# Reading an antibody interface on a small polymerase fragment, one round at a time

## The target and its site

The target is DNA polymerase II from Serratia, a member of the enzyme family that copies DNA. The chain used here is short and may be only one domain of the protein. The binder is an antibody Fv, a heavy and a light variable domain. No laboratory measurement supports anything below: the structures and the binding outcomes alike are computed predictions.

Target sequence: MSFNLANKTKEEMDKIYVDKEAAGVAFKERYYQPVIAEQVAASQPPHLQDYFFERLKVHRAYSKTLGRIAPPQEERK

Starting binder, heavy chain then light chain: VH: EVQLVQSGAEVKKPGDSLKISCKGSGYDITKYNMGWVRQKPGKGLEWMGIIIPLQKDERYSPSSLGQVSISVDKSISTAYLQWSSLKASDTAMYYCARGNKELASYGQLGLLAYWGQGTLVTVSS VL: QSVLTQPPSVSAAPGQKVTISCSGSNSDFGRGGVSWYQQLPETAPKLLIYENNKRPSGIPDRFSGSKSGTSATLGITGLQTGDEADYYCGTWDNLPDGQVFGTGTKVTVL

Modelled complex:
């Protein structure tokens, strides 16, 4: 799989980064890490904040298909 | 003072549509999550879903998904719970309830700090 | 999974202490914090405890909460006749990704 982003427009690159940030929020949510989605959205380009939330819905839906997991930081006895 | 005032009791027949309301005052309804909880006669509390205006998102319990719709009309500070076709099993008290914080951490999205007085919906043949 | 078990009822005399358990079956029980709600007869529920052990303004300190592992506990000391109500625990559950309430506990003051 190629991950070369060198030939993409700035807008395409910005959308890729916004999508990755949305995936990061869904990951933190699945692993019970503290996260406030609106704060992450506020750090995105303003014209892409709606796109962030649309991608977040997709990543959250995917997370639900993966089943229940143990929290990332299990307590020691 | 935060207040949630719900629409009055309803007596309906199976197959009827219905839209019940929850008017919020003393705060900006667009900044806080609004949840809906039902309580069937003699039973416990059952979470139905939540609308998250700041995320432009709604979540439904498995039993509510596809059965009801949750929405907000920002212009009149009112949340709604709506059925297209009621069933006798929809007979219950319905509560709206608001979260404690504008920006809640993910695991705190469902905290219900302020409650409406309830709307009794009776669906009978 | 999305089942929070509570005893159906507890009872004690005025002035006594009662405790109400809330048990989850999953290792991730209560990771977003456990809340407790009081429902007096013929009224809407009221928040008593949030984030395991915090009281909202106006809730007396004779109401207390704790969480350990897959279990949470509500304590009521100095039991009063006005405490006769149904009590529910609640927490966010990542699967199905929503709020879950416990089965409810009726407190009776003898």
């Amino acid at each position: 799989m190629s991950f070369n982003l060198a030939n993409k427009t700035k807008e395409e690159m910005d959308k890729i980064y916004v999508d990755k940030e949305a995936a990061g929020v869904a990951f933190k949510e699945r692993y019970y890490q503290p996260v406030i989605a609106e704060q992450v959205a506020a750090s995105q380009p303003p014209h892409l904040q709606d796109y962030f939330f649309e991608r977040l819905k997709v990543h959250r839906a995917y997370s639900k298909t993966l089943g229940r997991i143990a929290p990332p930081q299990e307590e020691r006895k | 003072e935060v207040q949630l005032v719900q629409s009055g009791a309803e007596v309906k027949k199976p197959g009827d549509s219905l839209k019940i309301s929850c008017k919020g005052s003393g705060y900006d309804i667009t900044k806080y999550n609004m949840g809906w909880v039902r309580q069937k006669p003699g039973k416990g509390l059952e979470w139905m879903g939540i609308i998250i205006p700041l995320q432009k998102d709604e979540r439904y319990s498995p039993s509510s998904l596809g059965q009801v719709s949750i929405s907000v009309d920002k212009s009149i500070s009112t949340a709604y719970l709506q059925w297209s076709s009621l069933k006798a099993s929809d007979t219950a008290m319905y509560y709206c309830a608001r979260g404690n914080k504008e920006l809640a951490s993910y695991g705190q999205l469902g905290l219900l700090a302020y409650w409406g007085q309830g709307t009794l919906v009776t669906v009978s043949s | 999974q999305s089942v929070l078990t509570q005893p159906p009822s507890v009872s004690a005399a005025p002035g006594q202490k009662v405790t109400i358990s809330c048990s989850g079956s999953n290792s991730d029980f209560g990771r977003g914090g456990v809340s407790w709600y009081q429902q007096l007869p013929e009224t809407a529920p009221k928040l008593l405890i949030y984030e395991n052990n915090k009281r909202p303004s106006g809730i007396p300190d004779r109401f207390s909460g704790s969480k350990s592992g897959t279990s949470a506990t509500l304590g009521i000391t100095g039991l009063q006749t006005g405490d006769e109500a149904d009590y529910y625990c609640g927490t966010w559950d990542n699967l199905p990704d929503g709020q879950v309430f416990g089965t409810g506990t009726k407190v009776t003051v003898l």

Residues are numbered sequentially along each chain as shown, not by an antibody scheme.

The site on the target joins helices and loops. One helix offers E29 and R30, and the loop after it runs through Y32, Q33, P34, V35 and I36. E38 begins the next stretch of helix, D50, K57, R60 and K64 add charge, and a second loop carries G67, R68, I69, A70 and P71. It is a surface of scattered charges with greasy patches between them.

In the starting model, the second heavy loop (CDR-H2) covers E38, D50, K57 and R60. The third (CDR-H3) reaches E29 and E38. The light chain's first and third loops (CDR-L1 and CDR-L3) gather around Y32, K64 and R68. Each round below changes two residues of the best design so far, called the baseline.

## Heavy loops beside E38 and R60

Round 1 makes two heavy-chain edits, R to Y at position 59 and L to N at position 103. When you put both into the binder, predicted affinity for the target falls, so the baseline stays. R59 sits in CDR-H2 close to the target's R60, a like charge, while L103 in CDR-H3 rests against E38. The model cannot place either new side chain reliably. Removing a repulsion might have been expected to help, so the contacts don't explain the drop.

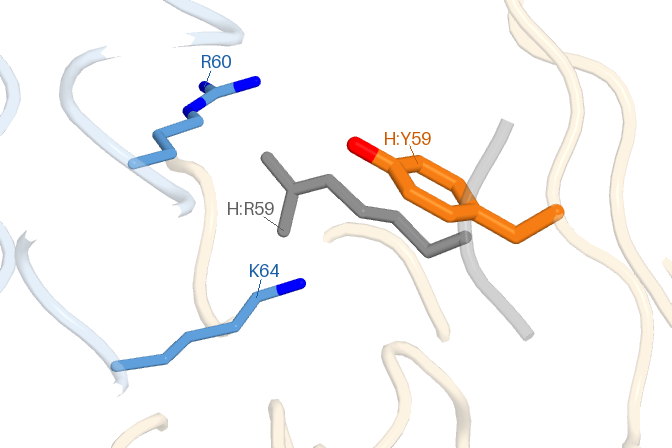
Heavy-chain R to Y at position 59 near target R60 and K64, with the old side chain gray, the new one orange and the target's residues blue. Only one of the repeated predictions is pictured each time, with dashes for its possible hydrogen bonds; the text counts only contacts that most of the models share.

Round 2 stays in CDR-H3, with S to T at position 105 and Y to T at position 106 of the heavy chain. With these in place, the binder plausibly binds the target far worse, and the baseline is kept. S105 only grazes V35 and I36, whereas Y106 lies against E29. Neither threonine gets a dependable position. Losing the tyrosine's broad aromatic ring is a likely part of the trouble.

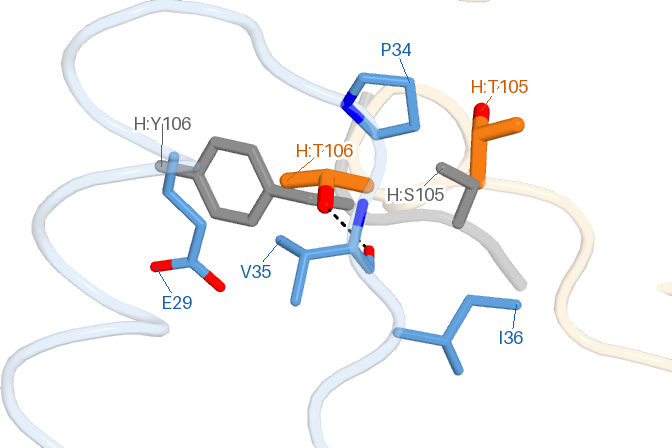
Heavy-chain S to T at position 105 and Y to T at position 106, with target E29, P34, V35 and I36.

Round 3 pairs K to I at position 56 with L to I at position 103, both heavy. The double mutant should bind the target much less avidly than the baseline, which remains in place. K56, in CDR-H2, forms a salt bridge with D50, and its backbone hydrogen-bonds to K57. L103 rests against E38. The new contacts are too uncertain to read, but isoleucine has no charge to offer D50, which probably costs something.

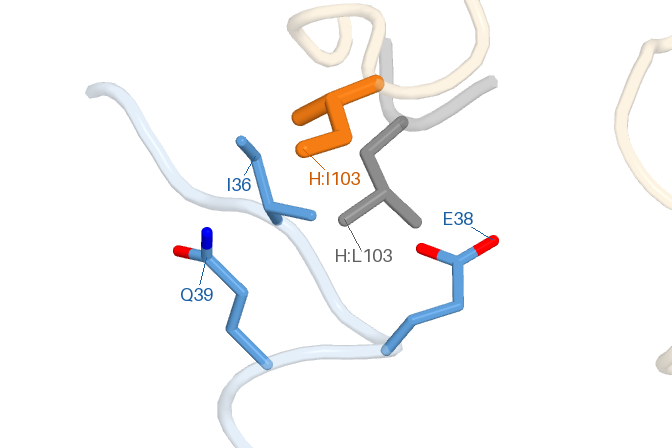
Heavy-chain L to I at position 103, laid onto the earlier design's pose beside target I36, E38 and Q39.

## The H3 tip and the light-chain loops

Round 4 combines Y to N at heavy position 106 with R to K at light position 31. Per the model, binding after this pair moves sharply downward relative to the baseline, so neither edit is carried forward. Heavy Y106 lies against E29; light R31, in CDR-L1, lies against Y32. The replacements have no trustworthy placement. Lysine preserves the charge at 31, so the lost aromatic ring at 106 is the plainer suspect, though the two were not separated.

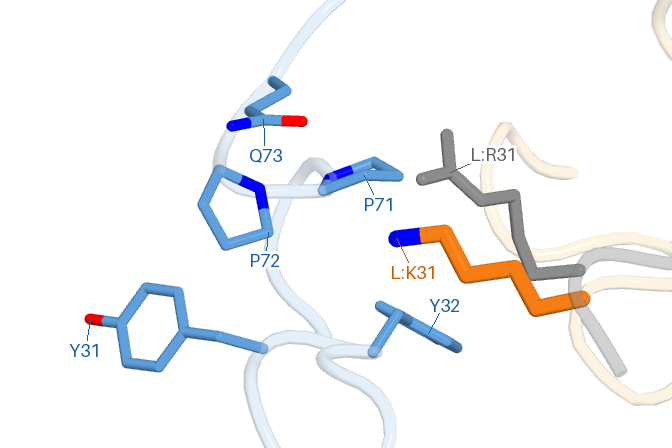
Light-chain R to K at position 31, laid onto the earlier design's pose near target Y31, Y32, P71, P72 and Q73.

Round 5 tries S to R at heavy position 105 and D to G at light position 28. Following these edits, this binder is predicted to bind the target far more weakly, and the baseline does not move. S105 just grazes V35 and I36. Light D28, in CDR-L1, lies against R68 and forms a salt bridge with it. The modelled variant gives no clear view of either new residue, but glycine cannot supply the negative charge that R68 was paired with.

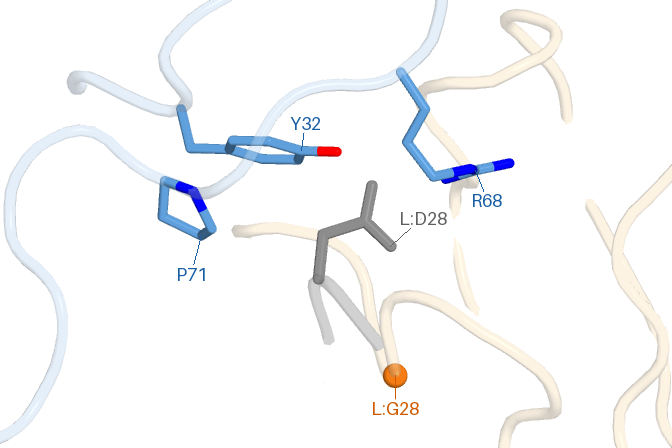
Light-chain D to G at position 28, laid onto the earlier design's pose near target Y32, R68 and P71.

Round 6 brings A to Y at heavy position 104 and D to Y at light position 93. When you put them into the binder, expected affinity for the target falls a long way; the baseline stands. A104 skims I36 from CDR-H3, and D93, in CDR-L3, makes a salt bridge with R68. Where the two tyrosines settle is unclear. The loss of another negative charge facing R68 probably hurts, and the bulk added at 104 may too.

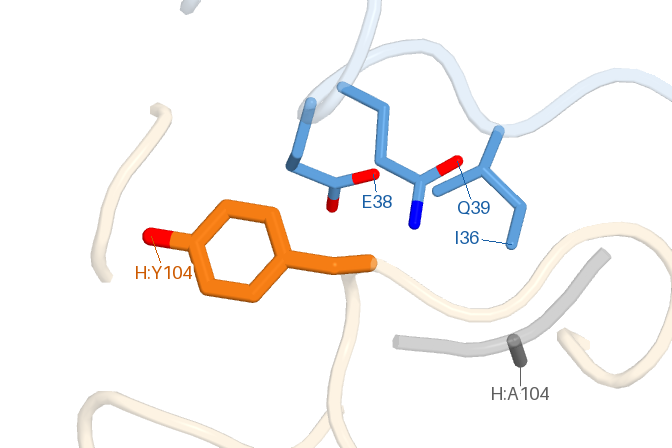
Heavy-chain A to Y at position 104, laid onto the earlier design's pose beside target I36, E38 and Q39.

Round 7 returns to the heavy chain alone, with L to D at position 54 and S to Q at position 105. With both in place, the binder plausibly binds the target far worse, so the baseline is unchanged. L54, in CDR-H2, rests against E38, and S105 touches V35 and I36 only lightly. The model leaves the new side chains unresolved. An aspartate facing E38 would set two negative charges near each other, a likely penalty.

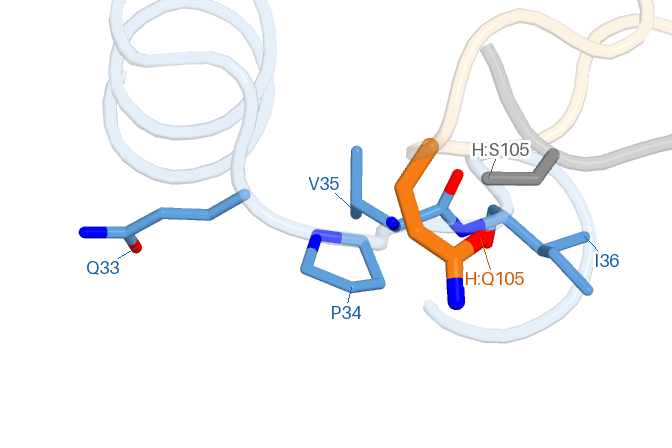
Heavy-chain S to Q at position 105, laid onto the earlier design's pose near target Q33, P34, V35 and I36.

Round 8 swaps in two lysines on the heavy chain, R to K at position 59 and S to K at position 105. This mutant should bind the target much less avidly than the baseline, which carries on as before. K59 keeps the positive charge that R59 held near R60. At 105, serine's slight contact with V35 and I36 gives way to a long charged chain, perhaps a poor match for that nonpolar stretch. No reliable new contacts are modelled for either lysine.

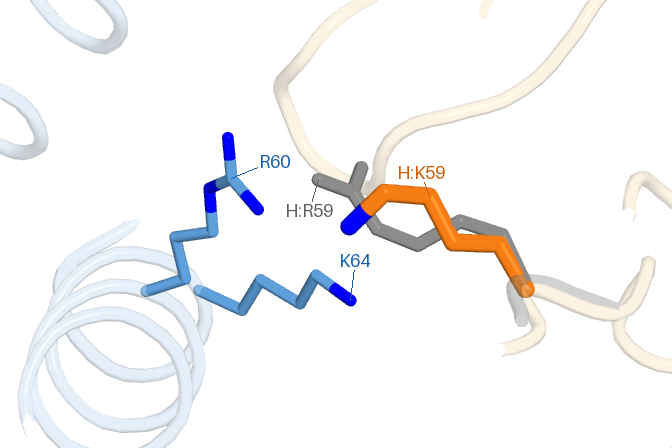
Heavy-chain R to K at position 59, laid onto the earlier design's pose near target R60 and K64.

## CDR-L3 around Y32 and K64

Round 9 joins A to V at heavy position 104 with N to R at light position 94. Per the model, binding after these edits moves upward relative to the baseline, and the pair becomes the new baseline. Light N94 had lain against Y32, its side chain hydrogen-bonding to the backbone of E29. R94 lies against both R30 and Y32, despite the like charge of R30. Its side chain hydrogen-bonds to the backbone of S63, L66 and G67, and its own backbone bonds to Y32. V104 still only skims the target, at V35 and I36. Elsewhere, heavy L103 now reaches I36, and light S27 contacts P71 and the backbone of I69. Arginine's length and polarity probably matter here, but valine shares the credit.

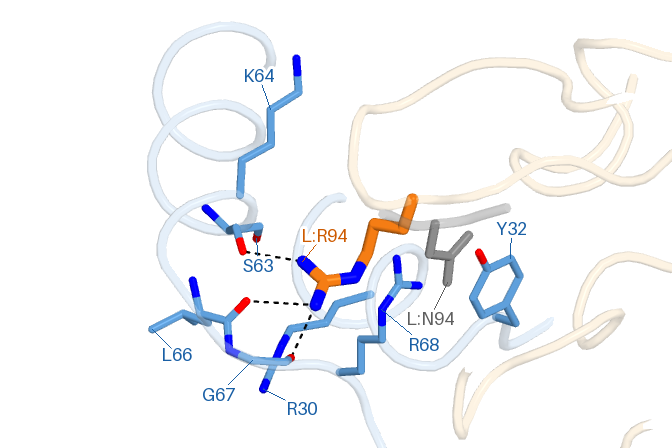
Light-chain N to R at position 94, among target R30, Y32, S63, K64, L66, G67 and R68.

Round 10 changes two more CDR-L3 residues, L to F at light position 95 and D to Q at light position 97. Following these edits, this binder is predicted to bind the target far more weakly, and the round 9 baseline holds. L95 lies against K64 and R68, and its backbone hydrogen-bonds to R68. D97 forms a salt bridge with K64. The new side chains cannot be located with any certainty, but glutamine is neutral, so the charge pairing with K64 is presumably lost.

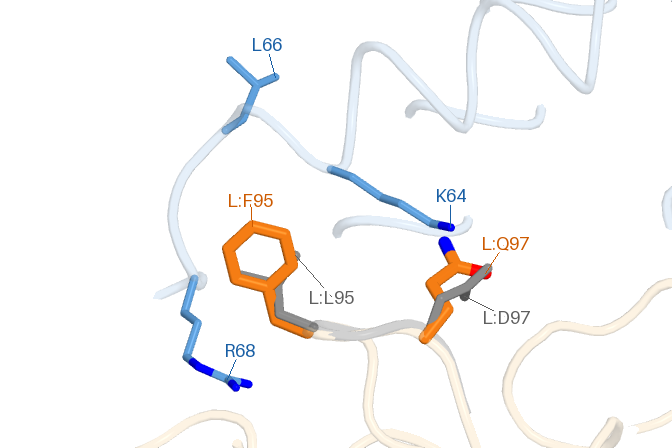
Light-chain L to F at position 95 and D to Q at position 97, laid onto the earlier design's pose near target K64, L66 and R68.

Round 11 sets V to T at heavy position 104 beside R to Y at light position 31. When you put these into the binder, predicted affinity for the target falls, and the baseline is retained. Light R31 had touched Y32, I69 and P72, with its side chain hydrogen-bonded to the backbone of A70; Y31 keeps only Y32. T104 grazes E38 instead of V35 and I36. Light S27 loses I69 and P71, while R94 trades the backbone of S63 for that of E29 and L95 gains G67. The thinner set of CDR-L1 contacts is the likeliest reason.

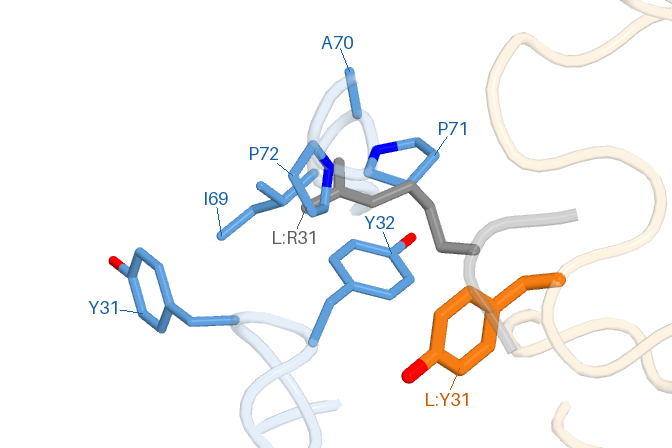
Light-chain R to Y at position 31, with target Y31, Y32, I69, A70, P71 and P72.

Round 12 edits two neighbors on the light chain, R to N at position 94 and L to G at position 95. With both in place, the binder plausibly binds the target far worse, so R94 and L95 stay in the baseline. R94 supplies the broad set of contacts described in round 9, and L95 covers K64 and R68. The variant's own contacts are not dependable. Both replacements are smaller, and lost reach and surface probably explain much of the fall.

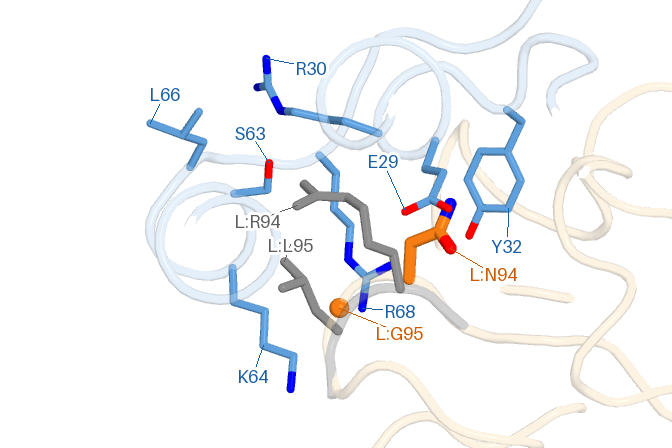
Light-chain R to N at position 94 and L to G at position 95, laid onto the earlier design's pose near target E29, R30, Y32, S63, K64, L66 and R68.

## Heavy positions 54, 104 and 105

Round 13 trims two heavy-chain residues, L to V at position 54 and V to S at position 104. The mutant should bind the target much less avidly than the baseline, which is kept. V54 still rests against E38, and S104 still brushes I36, though no longer V35. Heavy L103 loses I36, light S27 loses I69 and P71, and light L95 gains G67. Those changes point the right way but look small for so large a drop.

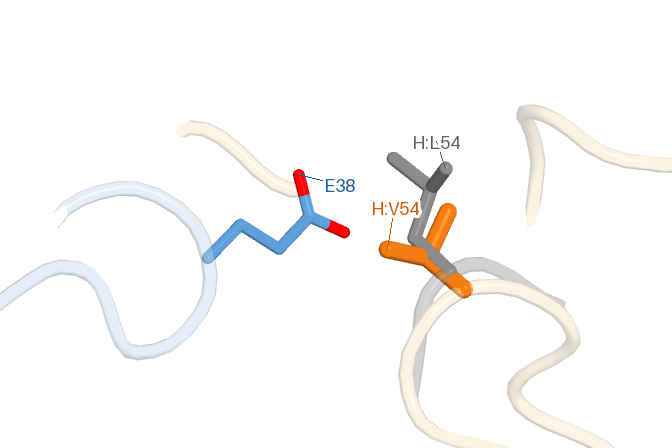
Heavy-chain L to V at position 54, facing target E38.

Round 14 repeats V to S at heavy position 104, now with R to I at light position 94. Per the model, binding after these edits moves far downward relative to the baseline, and neither is adopted. V104 makes only light contact with V35 and I36, while R94 holds its wide network. The new pair has no settled placement. Isoleucine's side chain cannot hydrogen-bond to the target's backbone, a loss that seems to outweigh any relief from the nearby R30.

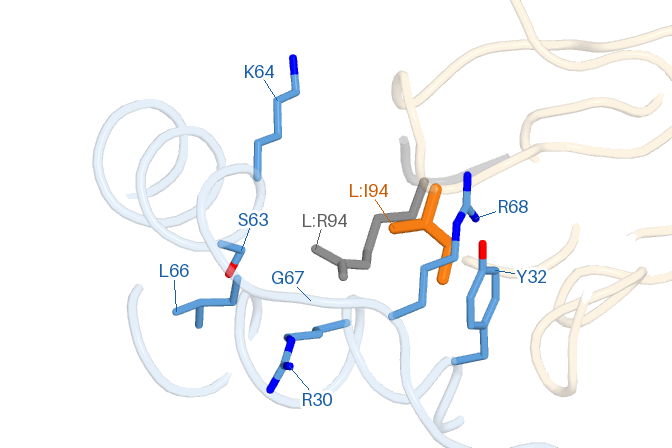
Light-chain R to I at position 94, laid onto the earlier design's pose near target R30, Y32, S63, K64, L66, G67 and R68.

Round 15 places two aromatics in CDR-H3, N to Y at position 100 and S to W at position 105 of the heavy chain. Following these edits, this binder is predicted to bind the target more strongly, and both join the baseline. Position 100 has no lasting contact with the target before or after, so its part is unclear. S105 had skimmed P34, V35 and I36; W105 lies firmly against Y32, Q33 and P34. Y106 also gains a backbone-to-backbone hydrogen bond with V35, while light R31 loses I69. Tryptophan's large aromatic surface probably suits this loop.

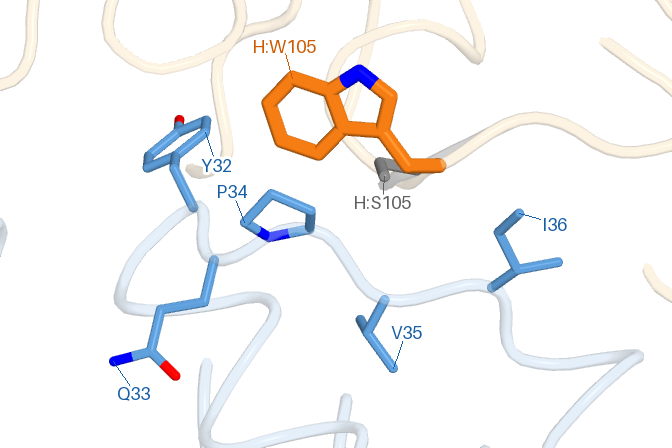
Heavy-chain S to W at position 105, with target Y32, Q33, P34, V35 and I36.

## CDR-L1 over R68, and the H3 ring

Round 16 modifies adjacent light-chain residues, S to T at position 27 and D to R at position 28. When you put them into the binder, expected affinity for the target falls steeply, and the baseline stays put. S27 had touched P71 and the backbone of I69; T27 keeps neither. D28 had paired with R68 and touched Y32, whereas R28 merely brushes Y32. Light N26 loses R68, light R31 loses the backbone of A70, and heavy Y106 loses its bond with V35, against one gain, heavy R59 on R60. Swapping an attraction to R68 for a like charge is the probable main cost.

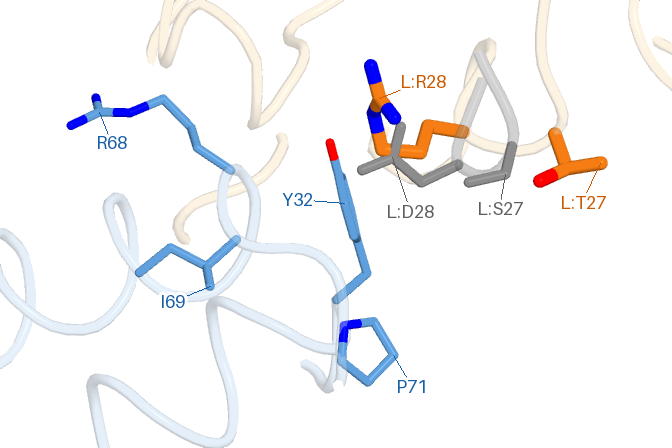
Light-chain S to T at position 27 and D to R at position 28, near target Y32, R68, I69 and P71.

Round 17 pairs Y to F at heavy position 106 with S to M at light position 27. With both in place, the binder plausibly binds the target better, and the pair enters the baseline. F106 still lies against E29 and Y32 but lacks the backbone bond with V35. M27 gives up I69 and P71 to rest against R68 and A70. Light R31 shifts from A70 and P72 to I69 and P71, and light K67 loses a salt bridge with E75. The tally is mixed; methionine's larger nonpolar surface may help, but the contacts don't settle it.

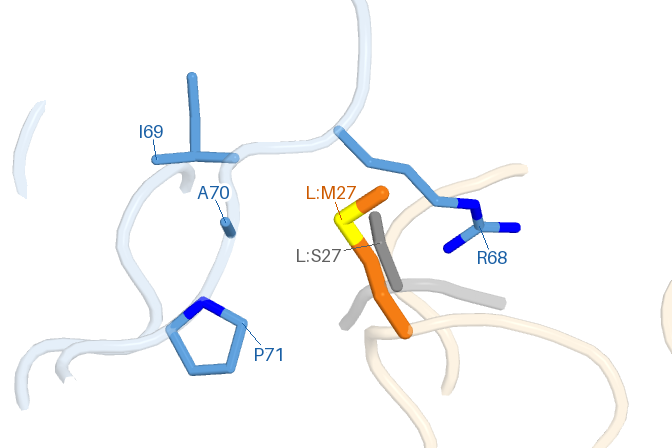
Light-chain S to M at position 27, with target R68, I69, A70 and P71.

Round 18 makes two heavy-chain edits, V to F at position 104 and F to Q at position 106. The mutant should bind the target less avidly than the baseline, which therefore stands. F104 grazes I36 and E38 just as V104 did, so the extra bulk buys no new contact. Q106 keeps E29 but loses Y32, and the missing aromatic ring is a reasonable explanation.

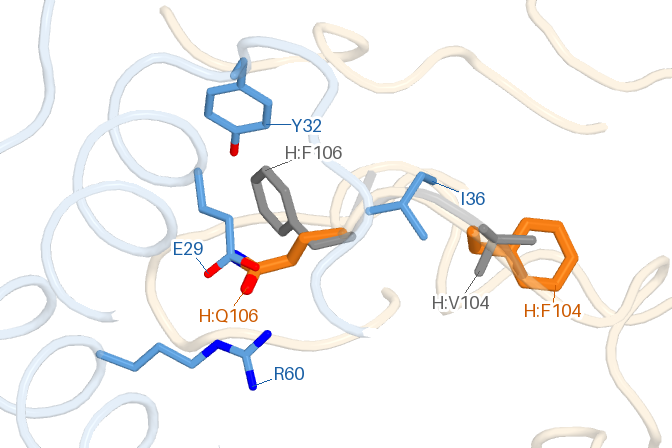
Heavy-chain V to F at position 104 and F to Q at position 106, near target E29, Y32, I36 and R60.

## The best design

The best design overall is the one from round 17, predicted to bind far better than the start. It carries Y100, V104, W105 and F106 on the heavy chain, and M27 and R94 on the light chain.

Best binder, heavy chain then light chain: VH: EVQLVQSGAEVKKPGDSLKISCKGSGYDITKYNMGWVRQKPGKGLEWMGIIIPLQKDERYSPSSLGQVSISVDKSISTAYLQWSSLKASDTAMYYCARGYKELVWFGQLGLLAYWGQGTLVTVSS VL: QSVLTQPPSVSAAPGQKVTISCSGSNMDFGRGGVSWYQQLPETAPKLLIYENNKRPSGIPDRFSGSKSGTSATLGITGLQTGDEADYYCGTWDRLPDGQVFGTGTKVTVL

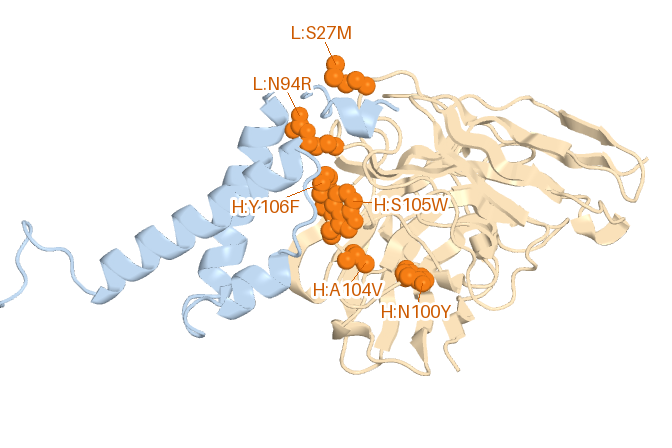
The whole final complex, target pale blue and binder pale orange, with the side chains that differ from the start shown as orange spheres.

## What this target wants from a binder

Every round changed two residues at once, so each lesson here is a leaning, not a proof.

Around R68 and K64, the predictions favor negative charge on the light chain. D28 and D93 pair with R68 and D97 pairs with K64, and every replacement tried at these positions came out far worse. On the heavy chain, K56 plays the mirror role opposite D50.

At light position 94 they favor arginine, long and polar enough to reach several backbone groups; asparagine and isoleucine both lost ground when they replaced it. Light R31 and L95 are also best left alone, and light position 27 leans toward methionine over serine or threonine.

Against the loop from Y32 to I36, the predictions favor aromatic rings in CDR-H3. Tryptophan is the only replacement at heavy position 105 that came out ahead, after threonine, arginine, glutamine and lysine all fell short. Position 106 wants tyrosine or phenylalanine rather than threonine, asparagine or glutamine. Between these rings and L103, position 104 seems to prefer a modest nonpolar valine to a polar or bulky aromatic residue.

Leucine is favored at heavy positions 54 and 103, where even close relatives, valine and isoleucine, appeared in much weaker designs. R59 also looks worth keeping despite its closeness to R60, for reasons the contacts don't reveal. Above all, avoid placing a negative charge opposite E38, a positive one opposite R68, or small polar residues where the H3 rings sit.